Side-chain choices in a minibinder for an APC4 WD40 protein

The target is the anaphase-promoting complex subunit 4 WD40 domain-containing protein of Aegilops tauschii subsp. strangulata.

Target sequence: MRPISATLNSREGWIQLKSGRNQSCLLTHKKVHSVKVISGKKWFVAGTSDGVIHVYNYDNRIQKLRSFRAASDCFITSMAVNPTRSYVLSSAYHDIKLWDWSKGWECTKSFVQEHTDTVSQVAFNPMDTNILCFR

Starting binder: LKFSKNFTMEADFDEEEGVWVVAVALGDKVYVRDTSKEDYEEFEELLKKLDVQVEELDGILFFVNKDGIIAAYDLNAQQ

Predicted structure:
């Protein structure tokens, strides 16, 4: 069945959908596995296959602010941004780390989840942002 | 086309500018653009469909399943 292709053709506007300027075709040179937007800072962060987290400013122009190694020999599987604090969680394999950008992206906590295979998702609890959720 | 997951995206509402900002990653490329809530939610619904892959060519996203191209999204177009 190909109803979606027919729908696409009958709605040529799908191709002209509401898109902004793509001034950010940015080559990280490593596969990006996770990306998050921190709009209060005009940043986005990308976690790559070599275990690095990259931080970019998107206000006016895309500018790389810094990068830092968040994992060795494994890729960043997931990230989460704390909605009220200057924290980012990252997961890679069994490791979960908490980064604080107000302290120059210092890793302030590190967790190992040994009884699960790979941590695939991390999050902050929206009702209590001091509570970490991961699977 | 074979099923592949090489695409991820995330958005946040920029209260200062009054717009949603989405970052879209495909392979080693990251695109950042303004969007509307309606457009972002439409993207999310397409991503939830079974067997949908995303392919990129020159800033155009093609949503593909085993039957062919089912949607296209131009990240470069101005609106």

All structures and binding effects here are computed predictions, and none has been checked by experiment.

1. What happens with E10D, which shortens a glutamate in the binder's first strand that forms a salt bridge with target Lys36? The mutation is predicted to be very helpful, and this design becomes the reference, the best so far, on which the next step builds. The pose shifts, and Asp10 keeps the salt bridge while adding a hydrogen bond to the backbone of target Val37. The shorter acid probably sits where it can serve both partners.

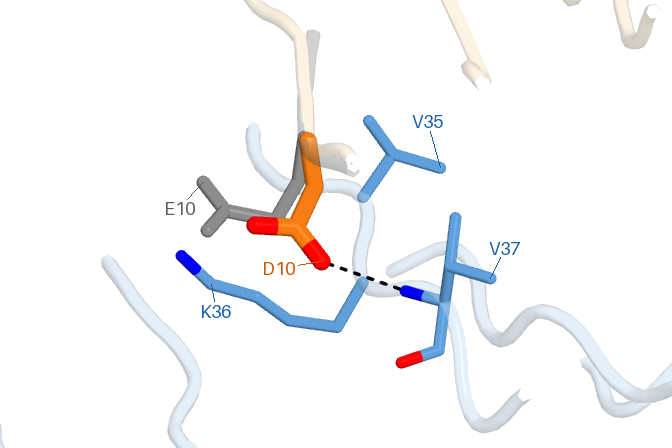
E10D beside target Val35, Lys36 and Val37, with the old side chain gray, the new one orange and target residues blue. In every panel, a dashed line is a polar contact in that particular model; a bond that most other predictions lack is treated as absent in the text.

2. Binder Tyr73, in strand 6, only grazes target Leu17, so what does Y73L do? It is predicted to be harmless, with no gain, and the reference stays. Leu73 rests against Leu17, but the pose shifts and binder Asp28 rearranges its backbone bonding from target Thr28 to Leu27. Gains and losses may cancel.

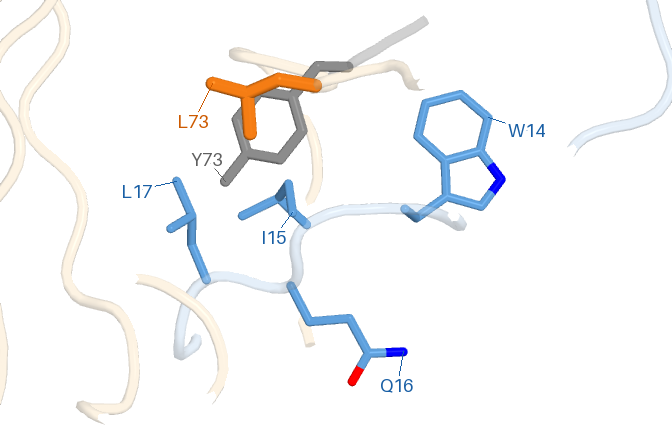
Y73L with target Trp14, Ile15, Gln16 and Leu17.

3. Does F43N matter, given that Phe43 in the binder's helix has no steady target contact? The prediction is a harmless swap, which is not kept. In a shifted pose Asn43 meets target Leu17, while binder Asp34 stops leaning on target Arg21. A polar amide probably gains little from a leucine neighbor.

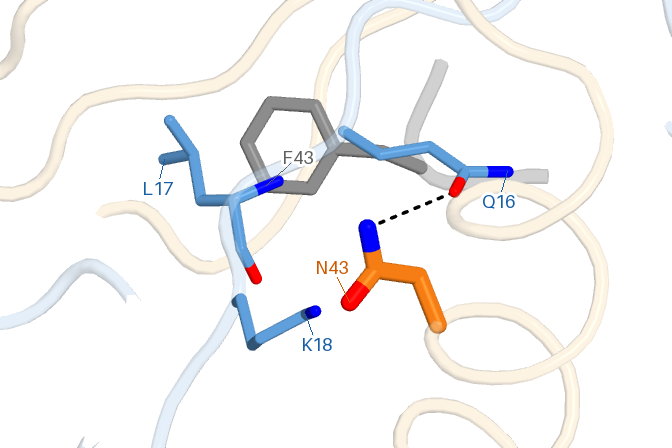
F43N near target Gln16, Leu17 and Lys18, with the old binder laid onto the new pose.

4. What about D34T in strand 3, where the aspartate lies against target Arg21 and hydrogen-bonds to its backbone? Predicted binding is essentially unchanged, so Asp34 stays. The pose moves and Thr34 only brushes target Gly20, Arg21 and Asn22, suggesting that the old hydrogen bond contributes little here.

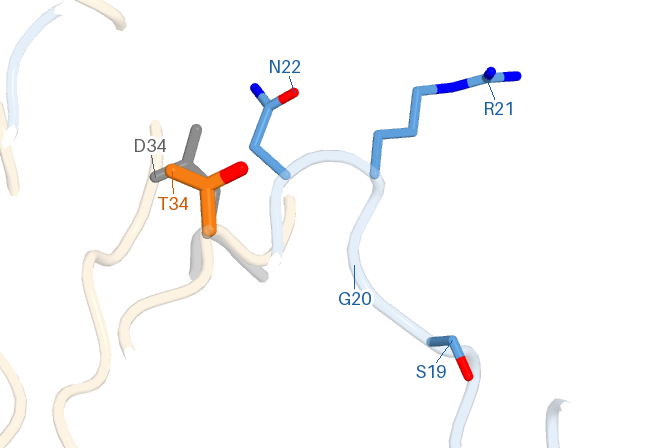
D34T alongside target Ser19, Gly20, Arg21 and Asn22.

5. How does D39S fare, removing a charge from a helix position with no lasting target contact? It too is predicted to be harmless and is set aside. After a shift in pose, Ser39 just reaches target Lys18, probably too lightly to matter.

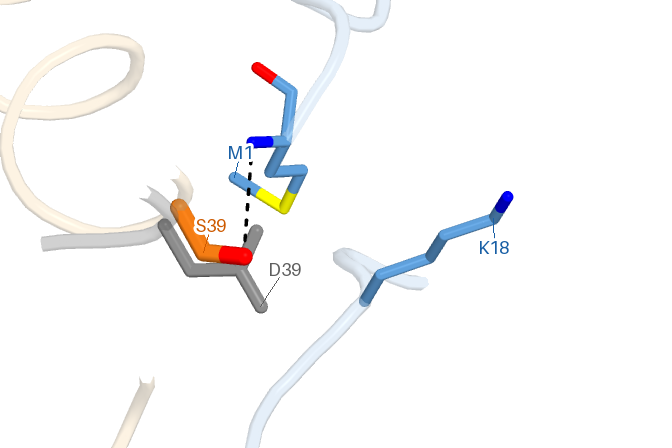
D39S near target Met1 and Lys18, with the old binder laid onto the new pose.

6. Binder Asn76, in a loop, hydrogen-bonds through its backbone to target Gln23; what follows from N76L? The predicted effect is neutral, and the reference holds. Leu76 makes the same bond, which needs no particular side chain. The shifted pose also adds a salt bridge from binder Glu17 to target Lys42, without evident benefit.

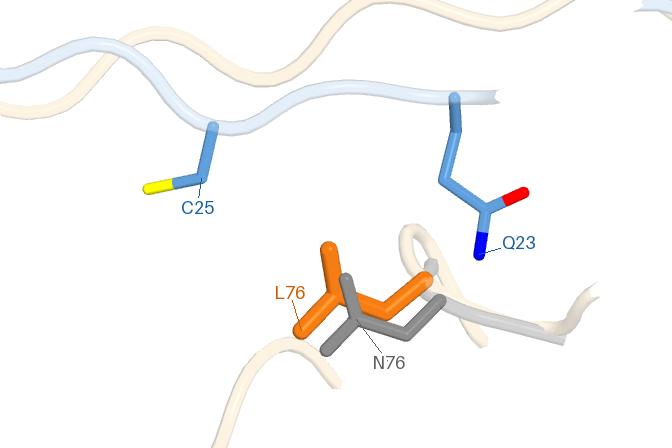
N76L with target Gln23 and Cys25.

7. What comes of R33F, which puts an aromatic ring in strand 3 where arginine contacts target Leu17 and Gln23? This is predicted to be helpful and joins E10D in the reference. Phe33 keeps the Leu17 contact, and as the pose shifts, binder Phe43 reaches that leucine too. Binder Ile69 meets target Trp14 and binder Asp34 bonds to the backbone of target Gly20, though binder Asn6 loses its hydrogen bond to target Lys31. Trading a charge for a ring plausibly gives Leu17 better nonpolar surroundings.

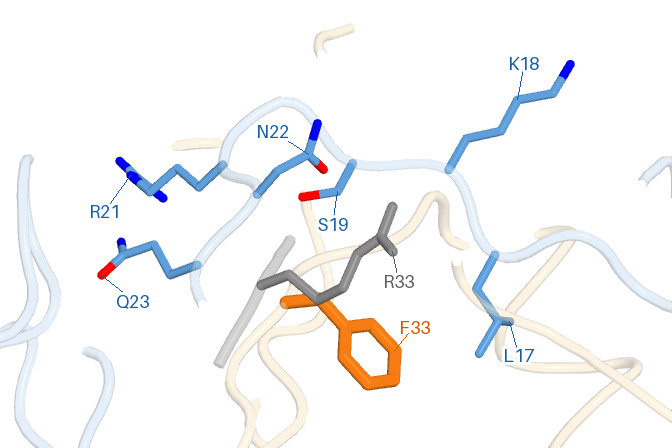
R33F among target Leu17, Lys18, Ser19, Arg21, Asn22 and Gln23.

8. Is anything changed by F62Y, adding a hydroxyl to a strand 5 ring that touches target Ile4? The mutation is predicted to be harmless and is not carried forward. Tyr62 has no steady partner on the target, so the Ile4 contact appears dispensable.

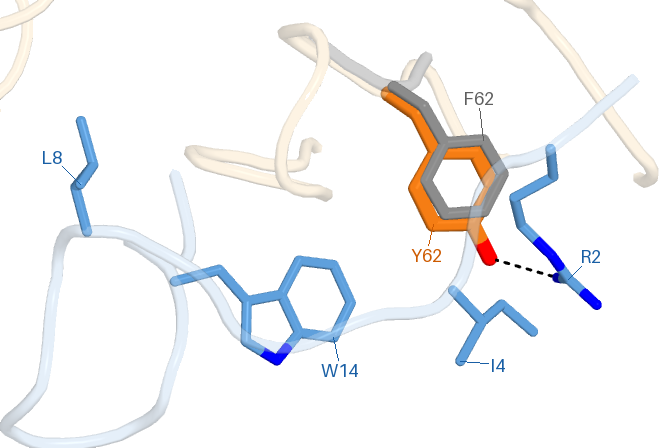
F62Y with target Arg2, Ile4, Leu8 and Trp14.

9. What should we expect from Y73L on the present reference, where Tyr73 touches target Leu17 and Ser19 and hydrogen-bonds to target Asn22? This time it is predicted to be helpful, and the reference takes it up. Leu73 retains only Leu17, but binder Phe63 and Ala71 now close in on that residue as well. Only R33F distinguishes this background from that of step 2, so the benefit seems to depend on Phe33, perhaps because the smaller leucine lets a shared hydrophobic cluster tighten.

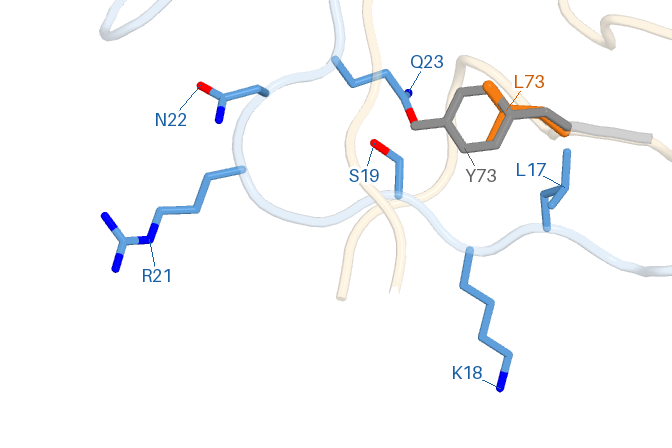
Y73L among target Leu17, Lys18, Ser19, Arg21, Asn22 and Gln23.

10. With binder Phe62 now just skimming target Leu8, what does the larger ring of F62W bring? It makes no clear predicted difference, and Phe62 remains. Trp62 lies against target Pro3, while binder Val32 loses its backbone hydrogen bond with target Ser24. One change may offset the other.

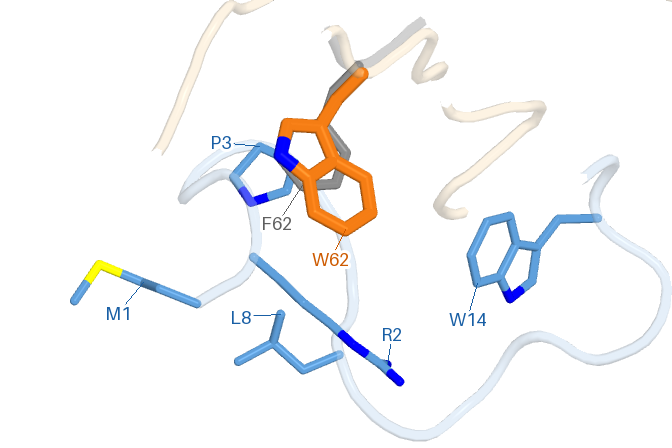
F62W near target Met1, Arg2, Pro3, Leu8 and Trp14.

11. Glu42 in the binder's helix leans on target Ile15; how does E42L compare? The swap is predicted to be harmless but is not adopted. Leu42 touches the same isoleucine, and the backbone bond of binder Val30 slips from target Leu26 to Cys25. Glutamate's methylene groups may already supply the nonpolar contact needed.

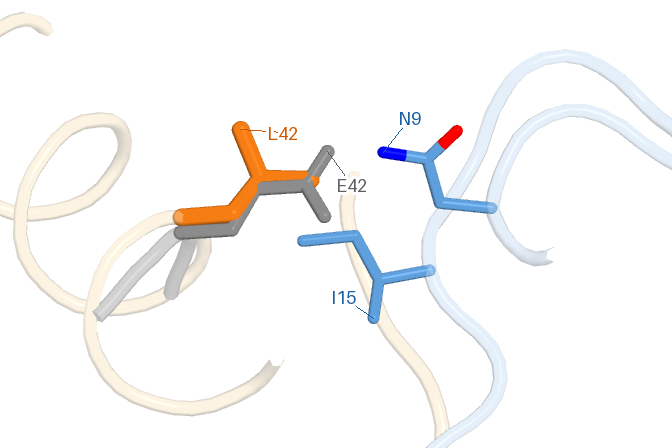
E42L with target Asn9 and Ile15.

12. What does F33Y do, where Phe33 covers target Leu17 and pairs its backbone with target Asn22? The added hydroxyl is predicted to be harmful, so Phe33 stays. Tyr33 loses both interactions and only grazes target Arg21, and binder Leu46 parts from target Ile15. A polar group is probably hard to bury beside Leu17, and contacts gained elsewhere do not compensate.

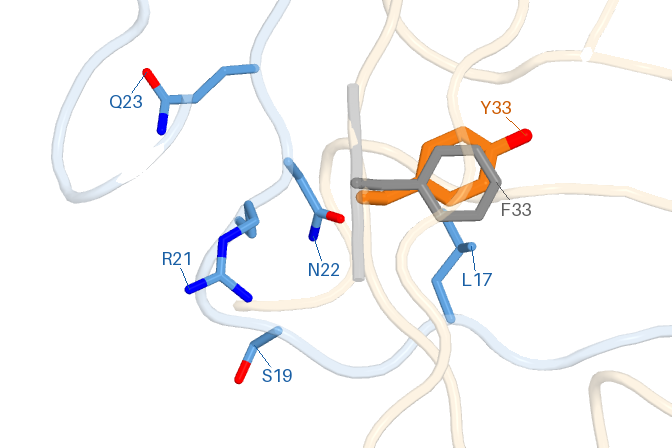
F33Y among target Leu17, Ser19, Arg21, Asn22 and Gln23.

13. How about V21M, lengthening a strand 2 side chain that sits against target Val37 and Tyr58? Harmless is the prediction, and the reference is unchanged. Met21 keeps only Tyr58, while binder Val32 trades that tyrosine for target Ile62. This hydrophobic patch seems to tolerate some rearrangement.

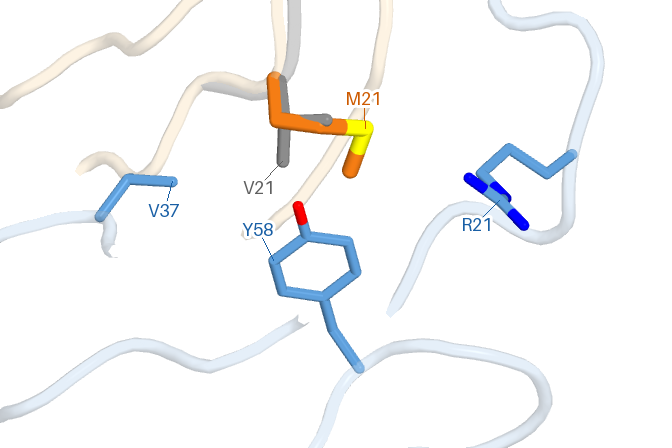
V21M with target Arg21, Val37 and Tyr58.

14. Binder Val32, in strand 3, pairs its backbone with target Ser24 and nestles against target Phe44 and Tyr58; what is the effect of V32H? It is predicted to be very harmful and is dropped. His32 retains only Tyr58, and binder Asp34 loses its backbone bond to target Ser19. The larger, polar imidazole likely fits poorly where a compact valine supports both packing and strand pairing.

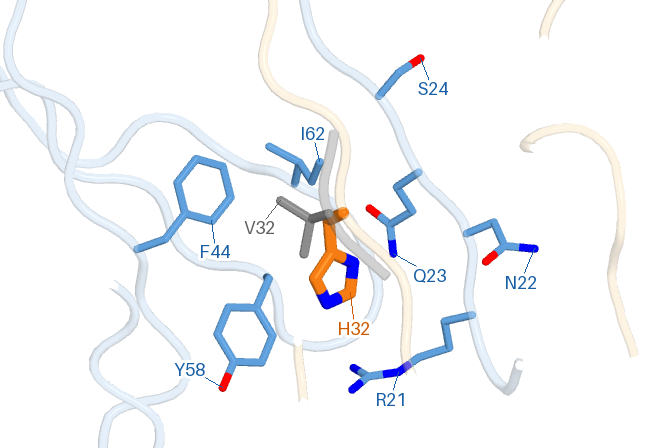
V32H with target residues including Ser24, Phe44, Tyr58 and Ile62.

15. What results from A25R, at a strand 2 alanine that contacts target Val32 and Val35? The predicted effect is harmful, and Ala25 is retained. Arg25 touches only target Val32. Binder Ala23 also loses target Val35, binder Gly27 its backbone bond with target Val32, and binder Asp28 its contact with target His29. A long, charged side chain probably pries these close surfaces apart.

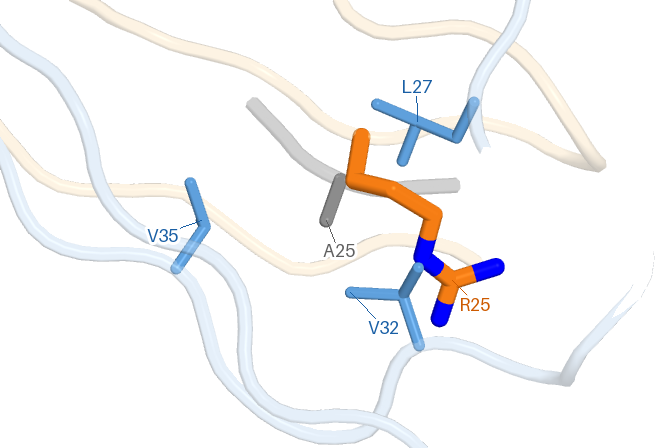
A25R beside target Leu27, Val32 and Val35.

16. Where does F63Y lead, given that Phe63 in strand 5 rests on target Leu17? This mutation is predicted to be harmful and is left out. Tyr63 has no steady target contact, and binder Ala71 also loses Leu17. As at position 33, the hydroxyl seems to disturb the nonpolar cluster.

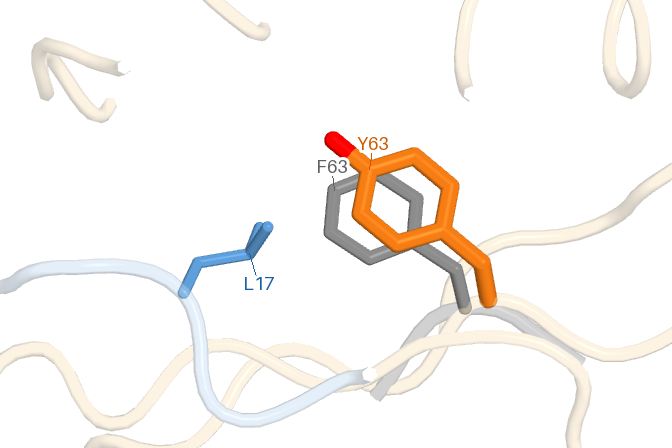
F63Y with target Leu17.

The best design of the series is that of step 9, E10D/R33F/Y73L. It is predicted to bind far better than the start, and its interface is modeled with confidence.

Final binder: LKFSKNFTMDADFDEEEGVWVVAVALGDKVYVFDTSKEDYEEFEELLKKLDVQVEELDGILFFVNKDGIIAALDLNAQQ

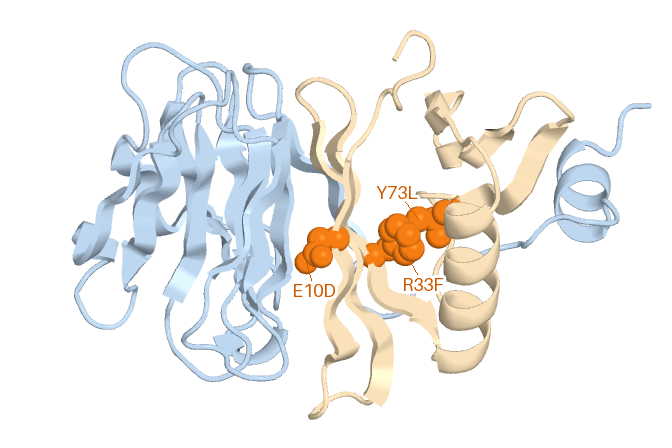
The final complex, with the target pale blue, the binder pale orange and the E10D/R33F/Y73L side chains as orange spheres.

So what does this target want from a binder? The predictions favor a nonpolar enclosure for target Leu17, built from binder Phe33, Phe63 and Leu73, with Phe43 and Ala71 alongside. Leucine at 73 shows its advantage only with Phe33 present. Along the binder's first strand they favor a short acid at 10, able to reach both target Lys36 and the Val37 backbone. They also favor compact hydrophobic side chains where the chains lie close: binder Val32 against target Phe44 and Tyr58, and binder Ala25 against target Val32 and Val35.

Binder positions 21, 34, 39, 42, 43, 62 and 76 tolerate the mutations tried, in the backgrounds tested, without predicted gain. The choices to avoid, on these predictions, are tyrosine at binder positions 33 and 63, and bulky polar or charged side chains such as histidine at 32 and arginine at 25.